Researcher: The target is a carboxypeptidase regulatory-like domain-containing protein from unclassified Roseateles.

Target sequence: MRQNAAILALALMPMTVHAKCGELTYLLEGQIEDRSGRPAAGALVGASWMEGGQPAGPAIAVADRAGRYRLSVQFRPNDDMPLQGEACADRLDRVGVVAYLGRQRSTPIQVSISGIRQQLPKLRIDGASVSP

Starting minibinder: QDGSKTLSIPLKFKPSYKDAKKFIKKKLKELVKKGLITEDTAEDAYDFMEEYIKRLLKKKGKEDDDDVVEVDVRINIA

Here is the predicted structure of the unmutated complex.
């Protein structure tokens, strides 16, 4: 049992350390406009995504005076799928994005992600007010 | 530094759902006091984060105030 305990501890330790996937950082950028097509300075951008079938995030960003924002998304590849033979191959696939300016918001969109850096579609504040 | 800098602030902890809301609200107030976001932006952020946490709990079938959840939230200021 002593050898089995030592071997079990070593097997568990390398497996947990070596099987764990490092986070991937995605830089997602875009612009927000108000209803008049002007920059939505200070608008809030909210983003959400899935990791291994579970909700992940959220991430938020604040638009600058030109209505531009940058989201830094930390994605954790799923390391619980050894049966697929592709440990840590999971990548950020889709991101839900919505913007707010005061009591108004944009229509939420789902964006397909194809790279570590990506320009997102322009968002426009054009919906009804956000109610409590 | 608004347009050229992204400040990513992780909020990683295991609170009850009730305590998570209080902690997030407190952190957002700190950012307002530091001048990093406006009060209106903080209110929008709180509403967005609260809606997200509710969806997380509903998906797991847990709506108990005592349920422990892991919160890992990034706040980016560009």
């Amino acid at each position: 049992m002593r050898q089995n305990a030592a071997i079990l501890a070593l097997a568990l330790m390398p497996m947990t350390v070596h099987a764990k996937c490092g986070e991937l950082t995605y830089l997602l950028e875009g612009q927000i406009e108000d209803r008049s097509g002007r920059p939505a300075a200070g608008a809030l951008v909210g983003a959400s995504w899935m990791e291994g079938g579970q909700p992940a995030g959220p991430a938020i960003a604040v638009a600058d005076r030109a209505g531009r924002y940058r989201l830094s998304v930390q994605f954790r590849p799923n390391d619980d799928m050894p049966l697929q033979g592709e440990a840590c191959a999971d990548r950020l696939d889709r991101v839900g994005v919505v913007a707010y300016l005061g009591r108004q918001r944009s229509t939420p969109i789902q964006v397909s992600i194809s790279g570590i850096r990506q320009q997102l579609p322009k968002l426009r504040i054009d919906g009804a007010s956000v109610s409590p | 530094q608004d347009g050229s800098k992204t400040l990513s602030i992780p909020l990683k902890f295991k609170p009850s759902y009730k305590d998570a809301k209080k902690f997030i609200k407190k952190k957002l107030k700190e950012l307002v006091k530091k001048g990093l976001i406006t009060e209106d932006t903080a209110e929008d952020a709180y509403d967005f984060m609260e809606e997200y946490i509710k969806r997380l709990l509903k998906k797991k079938g847990k709506e108990d105030d005592d349920d422990v959840v892991e919160v890992d939230v990034r706040i980016n200021i560009a």

Modeller: All structures and binding outcomes here are computed rather than measured.

Researcher: The binder's Asp44, in its second helix, touches the target's Leu44, Tyr100 and Gly102, hydrogen-bonding to the Gly102 backbone. How is Asp44→Glu classified?

Modeller: Affinity-reducing, by prediction. No reliable complex emerges. The charge is unchanged, so the extra length may be what fits poorly.

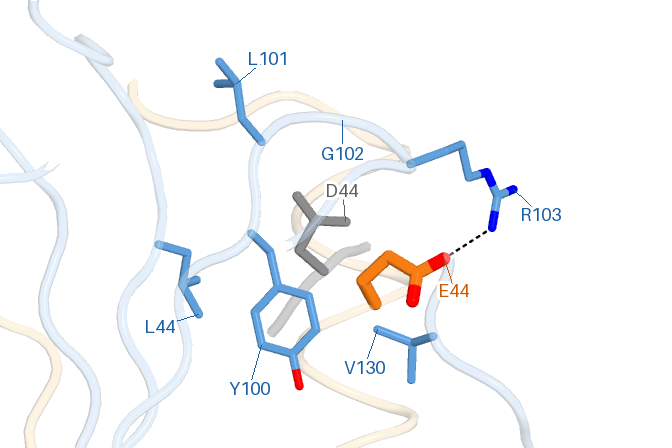
Binder Asp44→Glu near target Leu44, Tyr100 and Gly102, with the old side chain gray, the new one orange and target residues blue. These views use one predicted model apiece and draw its polar contacts as dashes; the discussion ignores those that don't recur across predictions.

Researcher: The binder's terminal Ala78 grazes the target's Val62 and Asp64. Is Ala78→Val tighter, looser or the same?

Modeller: The same, as modelled. Valine reaches the target's Asp64, Tyr69 and Arg70, but binder Tyr52 loses a hydrogen bond to target Gly57, perhaps offsetting that.

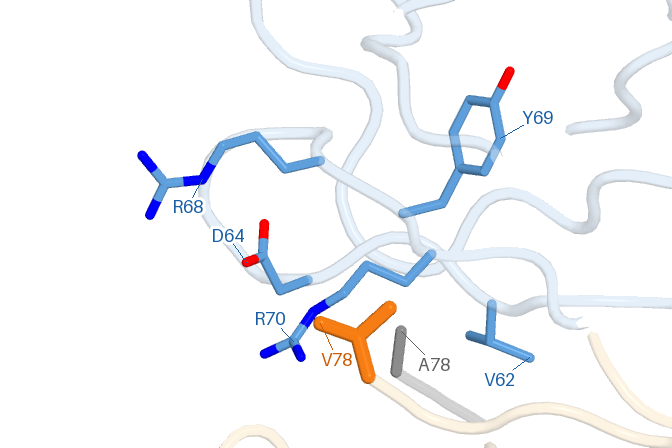
Binder Ala78→Val near target Asp64, Tyr69 and Arg70.

Researcher: The binder's Phe48 covers the target's Gly46, Ala47, Pro58, Ile60, Val98 and Tyr100. Would Phe48→Lys bind more strongly or weakly?

Modeller: More weakly, the prediction says, with no dependable placement. This largely nonpolar patch probably cannot accommodate a buried charge.

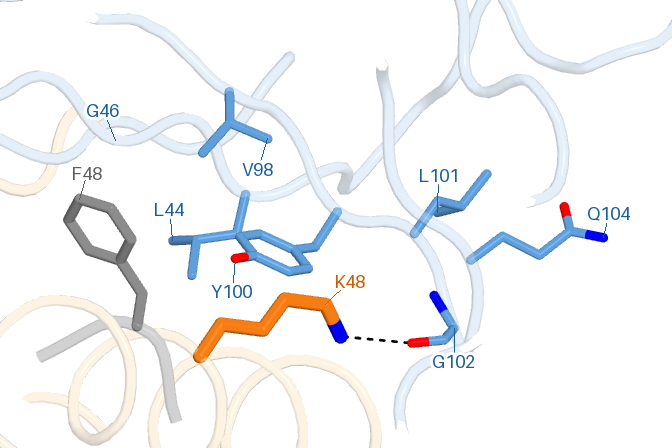
Binder Phe48→Lys near target Gly46, Val98 and Tyr100.

Researcher: Binder Ser4 and Thr6 skim the target's Arg70 and Ser72, and binder Lys5 makes no lasting contact. Binder Asn76 pairs backbones with target Ile60 and Val62, also bonding to Ile60 through its side chain and touching Ala61. What do Ser4→Asp, Lys5→Gln, Thr6→Asp and Asn76→Ala together do to affinity?

Modeller: They leave predicted affinity about where it was. Ala76 loses the side-chain bond but keeps the pairing, which needs no particular side chain. Binder Ala78 gains a backbone bond to target Val62.

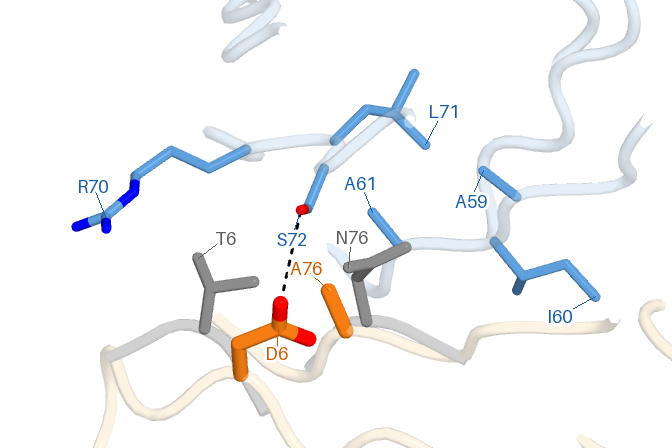
Binder Asn76→Ala and Thr6→Asp near target Ile60, Ala61 and Ser72.

Researcher: Returning to the binder's Phe48 on its nonpolar patch, how is Phe48→Val classified?

Modeller: Neutral in the prediction. Valine retains only target Tyr100, while binder Tyr52 picks up target Gly46 and Ala47. That neighbour may compensate for the missing ring.

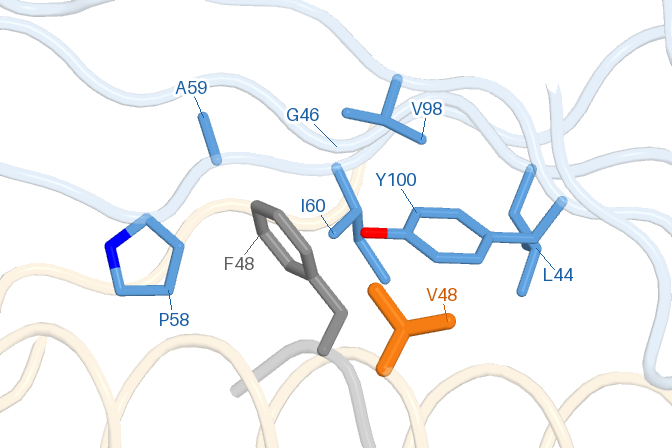
Binder Phe48→Val near target Gly46, Pro58, Ile60 and Tyr100.

Researcher: The binder's Asn76 pairs with the target strand at Ile60 and Val62. What is the verdict on Asn76→Ile?

Modeller: The same computed binding. Isoleucine keeps the pairing and adds the target's Leu71 and Ser72. Salt bridges form to target Arg103, but other contacts disappear, with no net benefit.

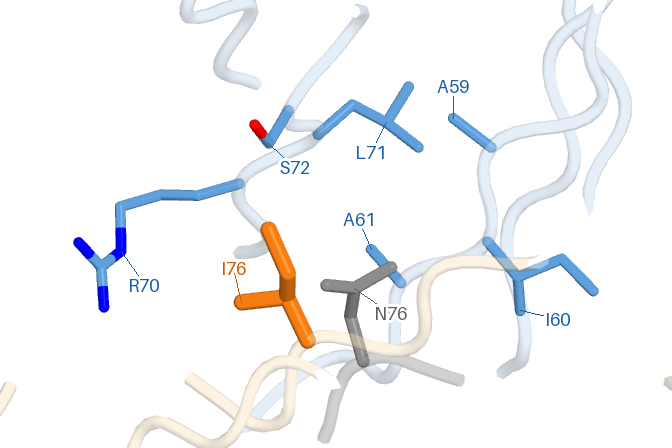
Binder Asn76→Ile near target Ala61, Leu71 and Ser72.

Researcher: The binder's Ala45 rests against the target's Leu44. Would Ala45→Tyr make a stronger or weaker binder?

Modeller: A weaker one, by prediction, without a convincing bound arrangement. The helix probably lies too close to the target here to admit a ring.

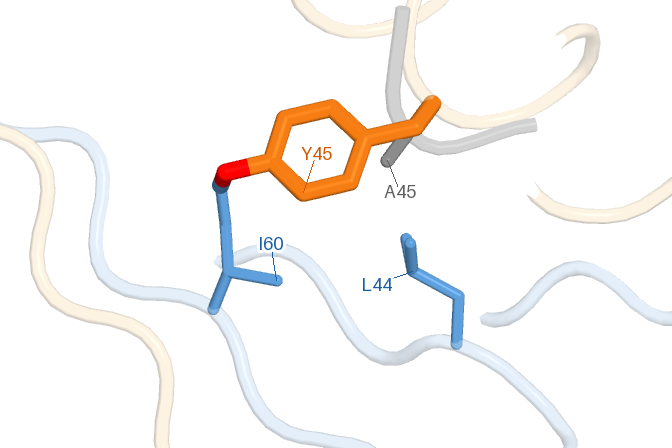
Binder Ala45→Tyr near target Leu44 and Ile60.

Researcher: The binder's Tyr52 touches the target's Ser48, Ala56, Gly57 and Pro58, hydrogen-bonding to the backbone at Ala56 and Gly57. What does Tyr52→Phe do to affinity?

Modeller: It raises predicted affinity, and this becomes the running best. Phenylalanine gives up the hydrogen bonds, keeps the packing and adds target Pro55. This proline-rich stretch seems to value the ring more than the hydroxyl.

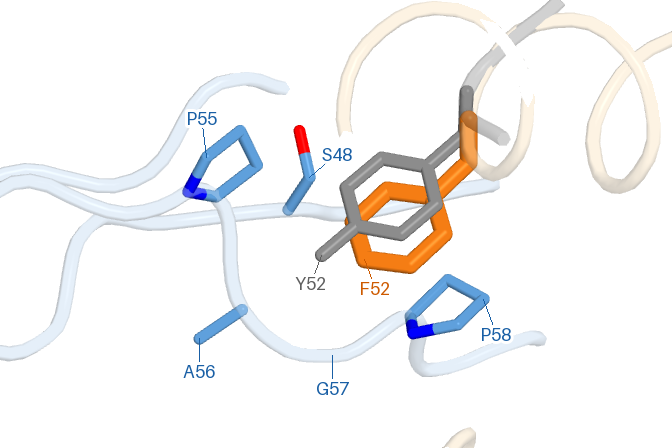
Binder Tyr52→Phe near target Pro55, Ala56, Gly57 and Pro58.

Researcher: The binder's Ala78 now bonds backbone to backbone with target Val62 and touches Asp64. How is Ala78→Met classified?

Modeller: Affinity-enhancing in the model, so it is carried forward. Methionine lies against the target's Asp64 and Tyr69, though the backbone bond drops out. Valine also reached both without benefit, so methionine's flexibility may give a better fit.

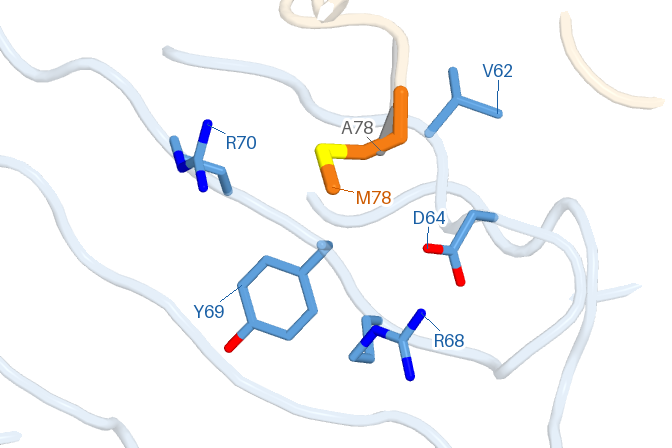
Binder Ala78→Met near target Asp64 and Tyr69.

Researcher: The binder's Asn76 still pairs with target Ile60 and Val62, and touches Ala61 and Arg70. Is Asn76→Val tighter, looser or the same?

Modeller: Much tighter, as predicted, giving a new running best. Valine keeps the pairing and the contact with target Arg70, which now also meets binder Ser4 and Met78. Valine suits strands, but so does isoleucine, which was neutral in the starting design. Its smaller size or the intervening mutations may matter.

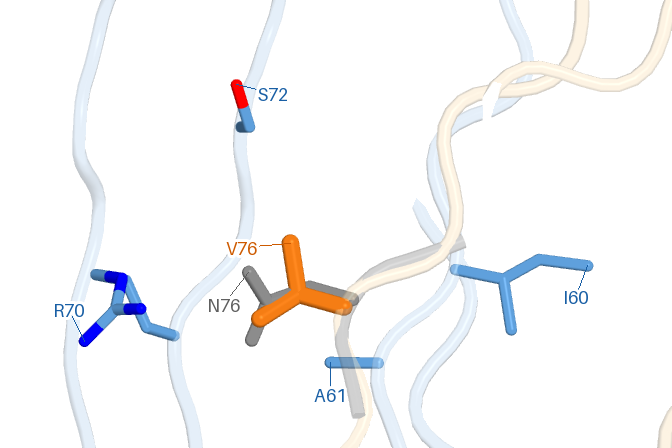
Binder Asn76→Val near target Ile60, Ala61 and Arg70.

Researcher: The binder's Asp44 touches target Leu44 and Tyr100 and bonds to the Gly102 backbone. Would Asp44→Asn be stronger or weaker?

Modeller: Weaker, by prediction. Asparagine keeps the packing but loses that bond, and binder Glu51 loses a salt bridge to target Arg105. Aspartate's charge and short reach may both suit this arginine-bearing loop.

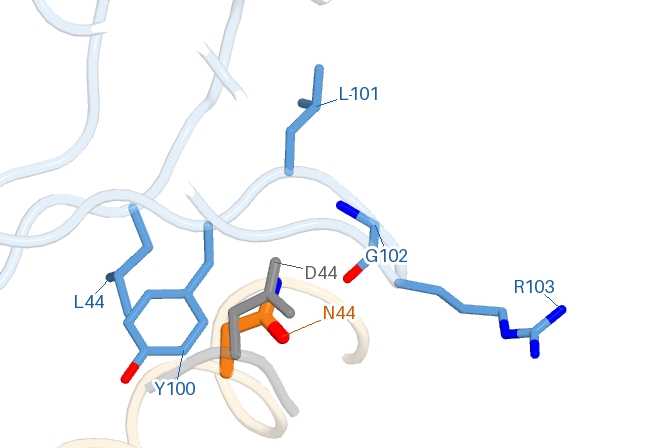
Binder Asp44→Asn near target Tyr100, Gly102 and Arg103.

Researcher: Binder Asp44 has those same contacts, and Phe48 covers its nonpolar patch. Binder Lys59 touches target Pro55, while binder Asp72 brushes target Gly57 and Pro58. What do Asp44→Asn, Phe48→Val, Lys59→Tyr and Asp72→Thr together do to affinity?

Modeller: They raise it in the prediction, and all four enter the running best. Asn44 hydrogen-bonds to target Arg103, and Val48 touches target Gly46, Pro58, Ile60 and Tyr100. Tyr59 spreads across target Gly53, Gln54 and Pro55, while Thr72 has no stable contact. The new ring may help, but no single mutation can be credited. Alone, in earlier designs, Asn44 was unfavorable and Val48 neutral.

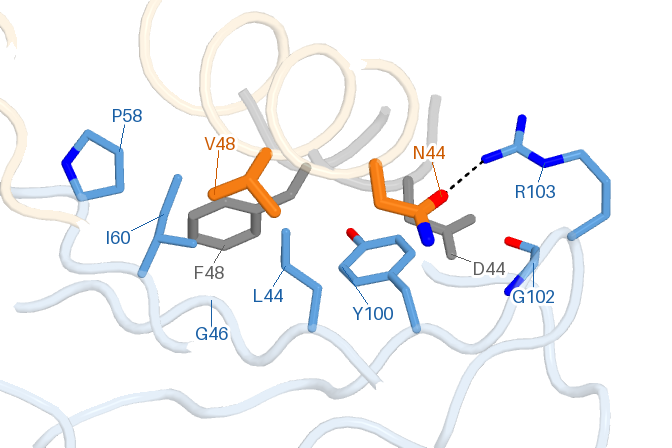
Binder Phe48→Val and Asp44→Asn near target Pro58, Ile60, Tyr100 and Arg103.

Researcher: Binder Ala45 lightly touches target Leu44 and Ile60, Arg55 bonds to target Ser48, and Tyr59 covers target Gly53 to Pro55. Binder Arg74 pairs with target Ile60, bonds to Ser72 and touches Gln74. How would you classify Ala45→Lys, Arg55→Asp, Tyr59→Asn and Arg74→Asn combined?

Modeller: Strongly affinity-reducing, as computed, with no credible complex. Lysine may crowd position 45, and the shorter replacements may fall short of their partners, but the causes cannot be separated.

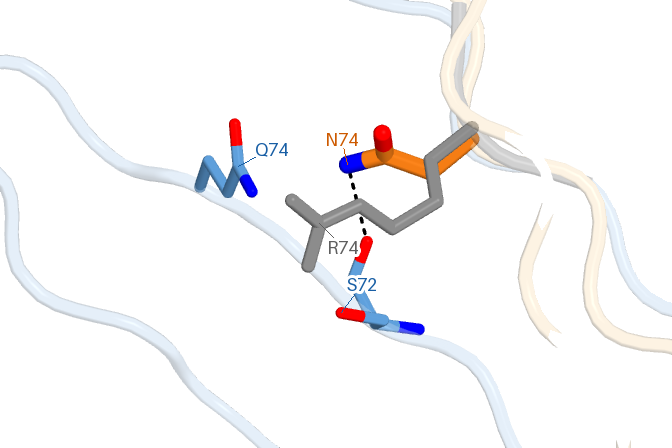
Binder Arg74→Asn near target Ser72 and Gln74.

Researcher: The binder's Asp2 has no persistent target contact. What is the verdict on Asp2→Asn?

Modeller: The same predicted binding. Asparagine also stays clear. The bond between binder Asn44 and target Arg103 vanishes, suggesting it is dispensable.

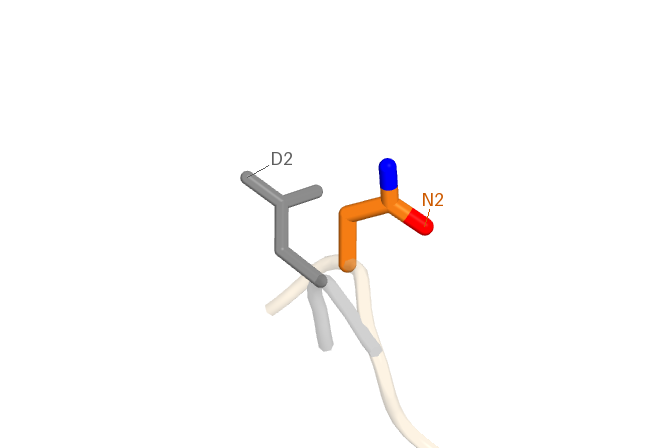
Binder Asp2→Asn, with no target residue close enough to draw.

Researcher: The binder's Thr6, in its first strand, also lacks a stable contact. Would Thr6→Ile be stronger or weaker?

Modeller: Neither; the prediction is comparable. Isoleucine finds no target surface to cover.

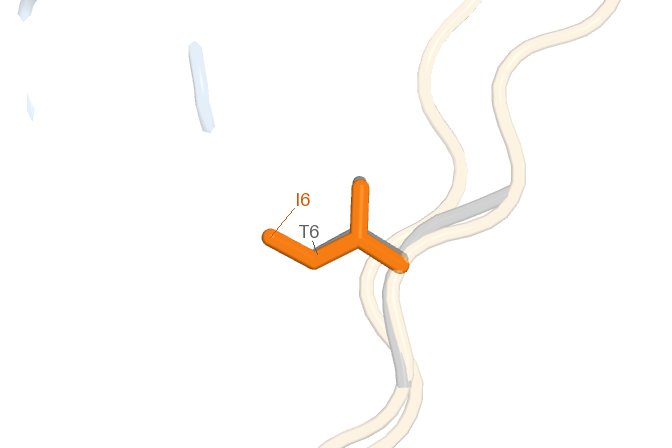
Binder Thr6→Ile, with no target residue close enough to draw.

Researcher: The binder's Met78 now has a backbone bond to target Val62 and touches Asp64, Tyr69 and Arg70. What does Met78→Tyr do to affinity?

Modeller: It reduces modelled affinity. Tyrosine hydrogen-bonds to target Arg70 but loses Val62 and Tyr69, and binder Ser4 loses its own bond to Arg70. The rigid ring probably fits less well than a flexible chain.

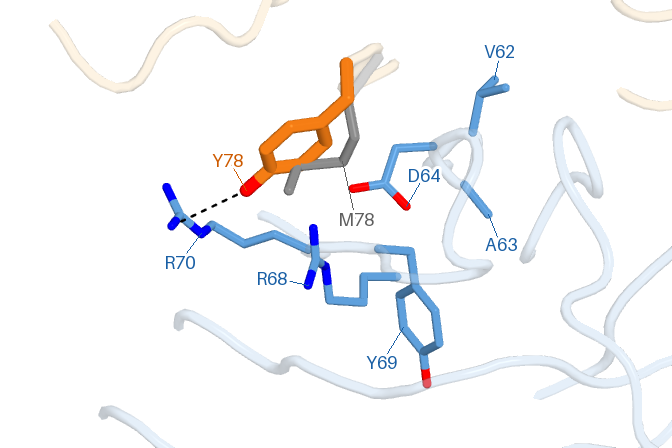
Binder Met78→Tyr near target Val62, Tyr69 and Arg70.

Researcher: The binder's Leu56, in the second helix, leans on the target's Gln54. How is Leu56→Pro classified?

Modeller: Strongly affinity-reducing by prediction, with no trustworthy bound structure. Proline lacks the backbone hydrogen a helix needs, so it probably distorts this binding surface.

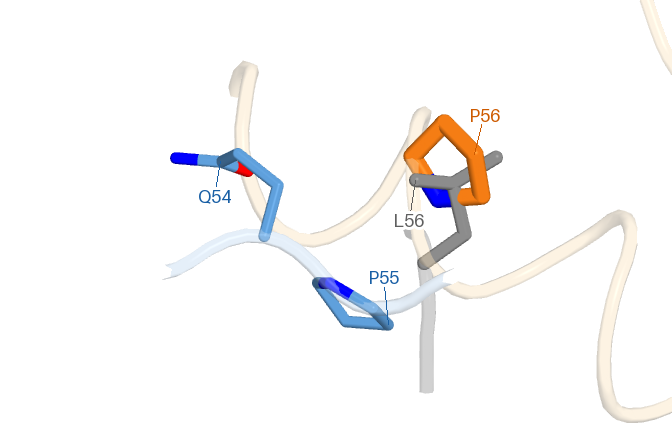
Binder Leu56→Pro near target Gln54 and Pro55.

Researcher: The binder's Asp40 makes no regular target contact. Is Asp40→Glu tighter, looser or the same?

Modeller: The same, as computed. Glutamate reaches target Gly102 and bonds to its backbone, but such a peripheral bond may merely replace one with water.

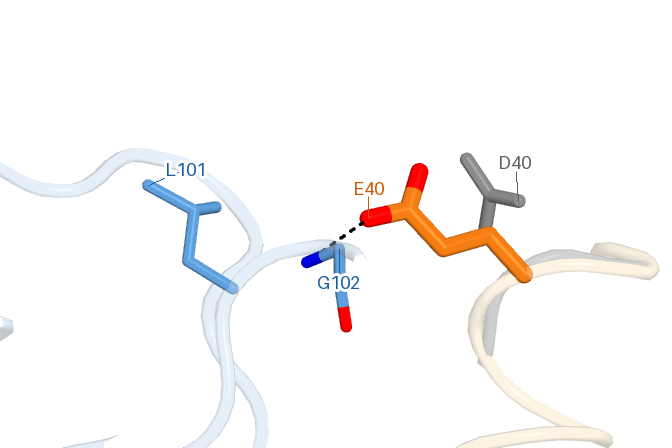
Binder Asp40→Glu near target Leu101 and Gly102.

Researcher: Which design is best overall?

Modeller: The one carrying Asp44→Asn, Phe48→Val, Tyr52→Phe, Lys59→Tyr, Asp72→Thr, Asn76→Val and Ala78→Met. It is predicted to bind far better than the start, with a confidently modelled interface.

Its sequence is: QDGSKTLSIPLKFKPSYKDAKKFIKKKLKELVKKGLITEDTAENAYDVMEEFIKRLLKYKGKEDDDDVVEVTVRIVIM

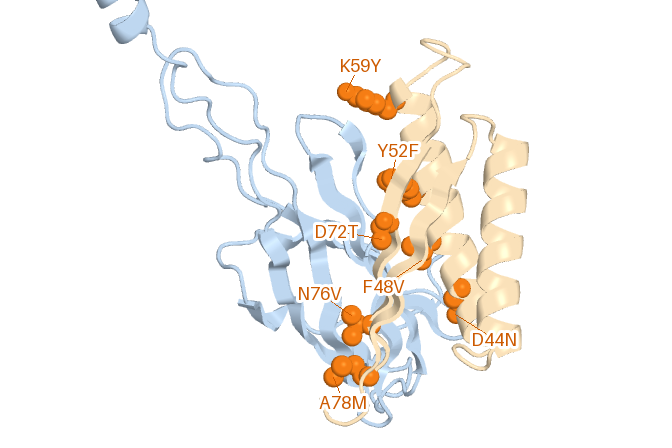
The final complex, with the target pale blue, the binder pale orange and side chains that differ from the start as orange spheres.

Researcher: What does this target want from a binder?

Modeller: The predictions favor a strand and a helix working together. Binder positions 74, 76 and 78 pair with the target backbone at Ile60 and Val62, preferably with compact valine at 76 and flexible methionine at 78 beside target Tyr69 and Arg70.

On the helix, they favor a nonpolar residue at 48 over target Pro58, Ile60 and Tyr100, and phenylalanine at 52 along target Pro55 to Pro58. Tyrosine at 59 and the acidic Glu43 and Asp47, which meet the target's Arg103 and Arg105 between them, belong to the best design, though none was tested alone. Position 44 suits a short polar residue, with asparagine favored only in combination.

The predictions argue against glutamate at binder position 44, bulk at 45, lysine at 48, proline at 56 and tyrosine at 78.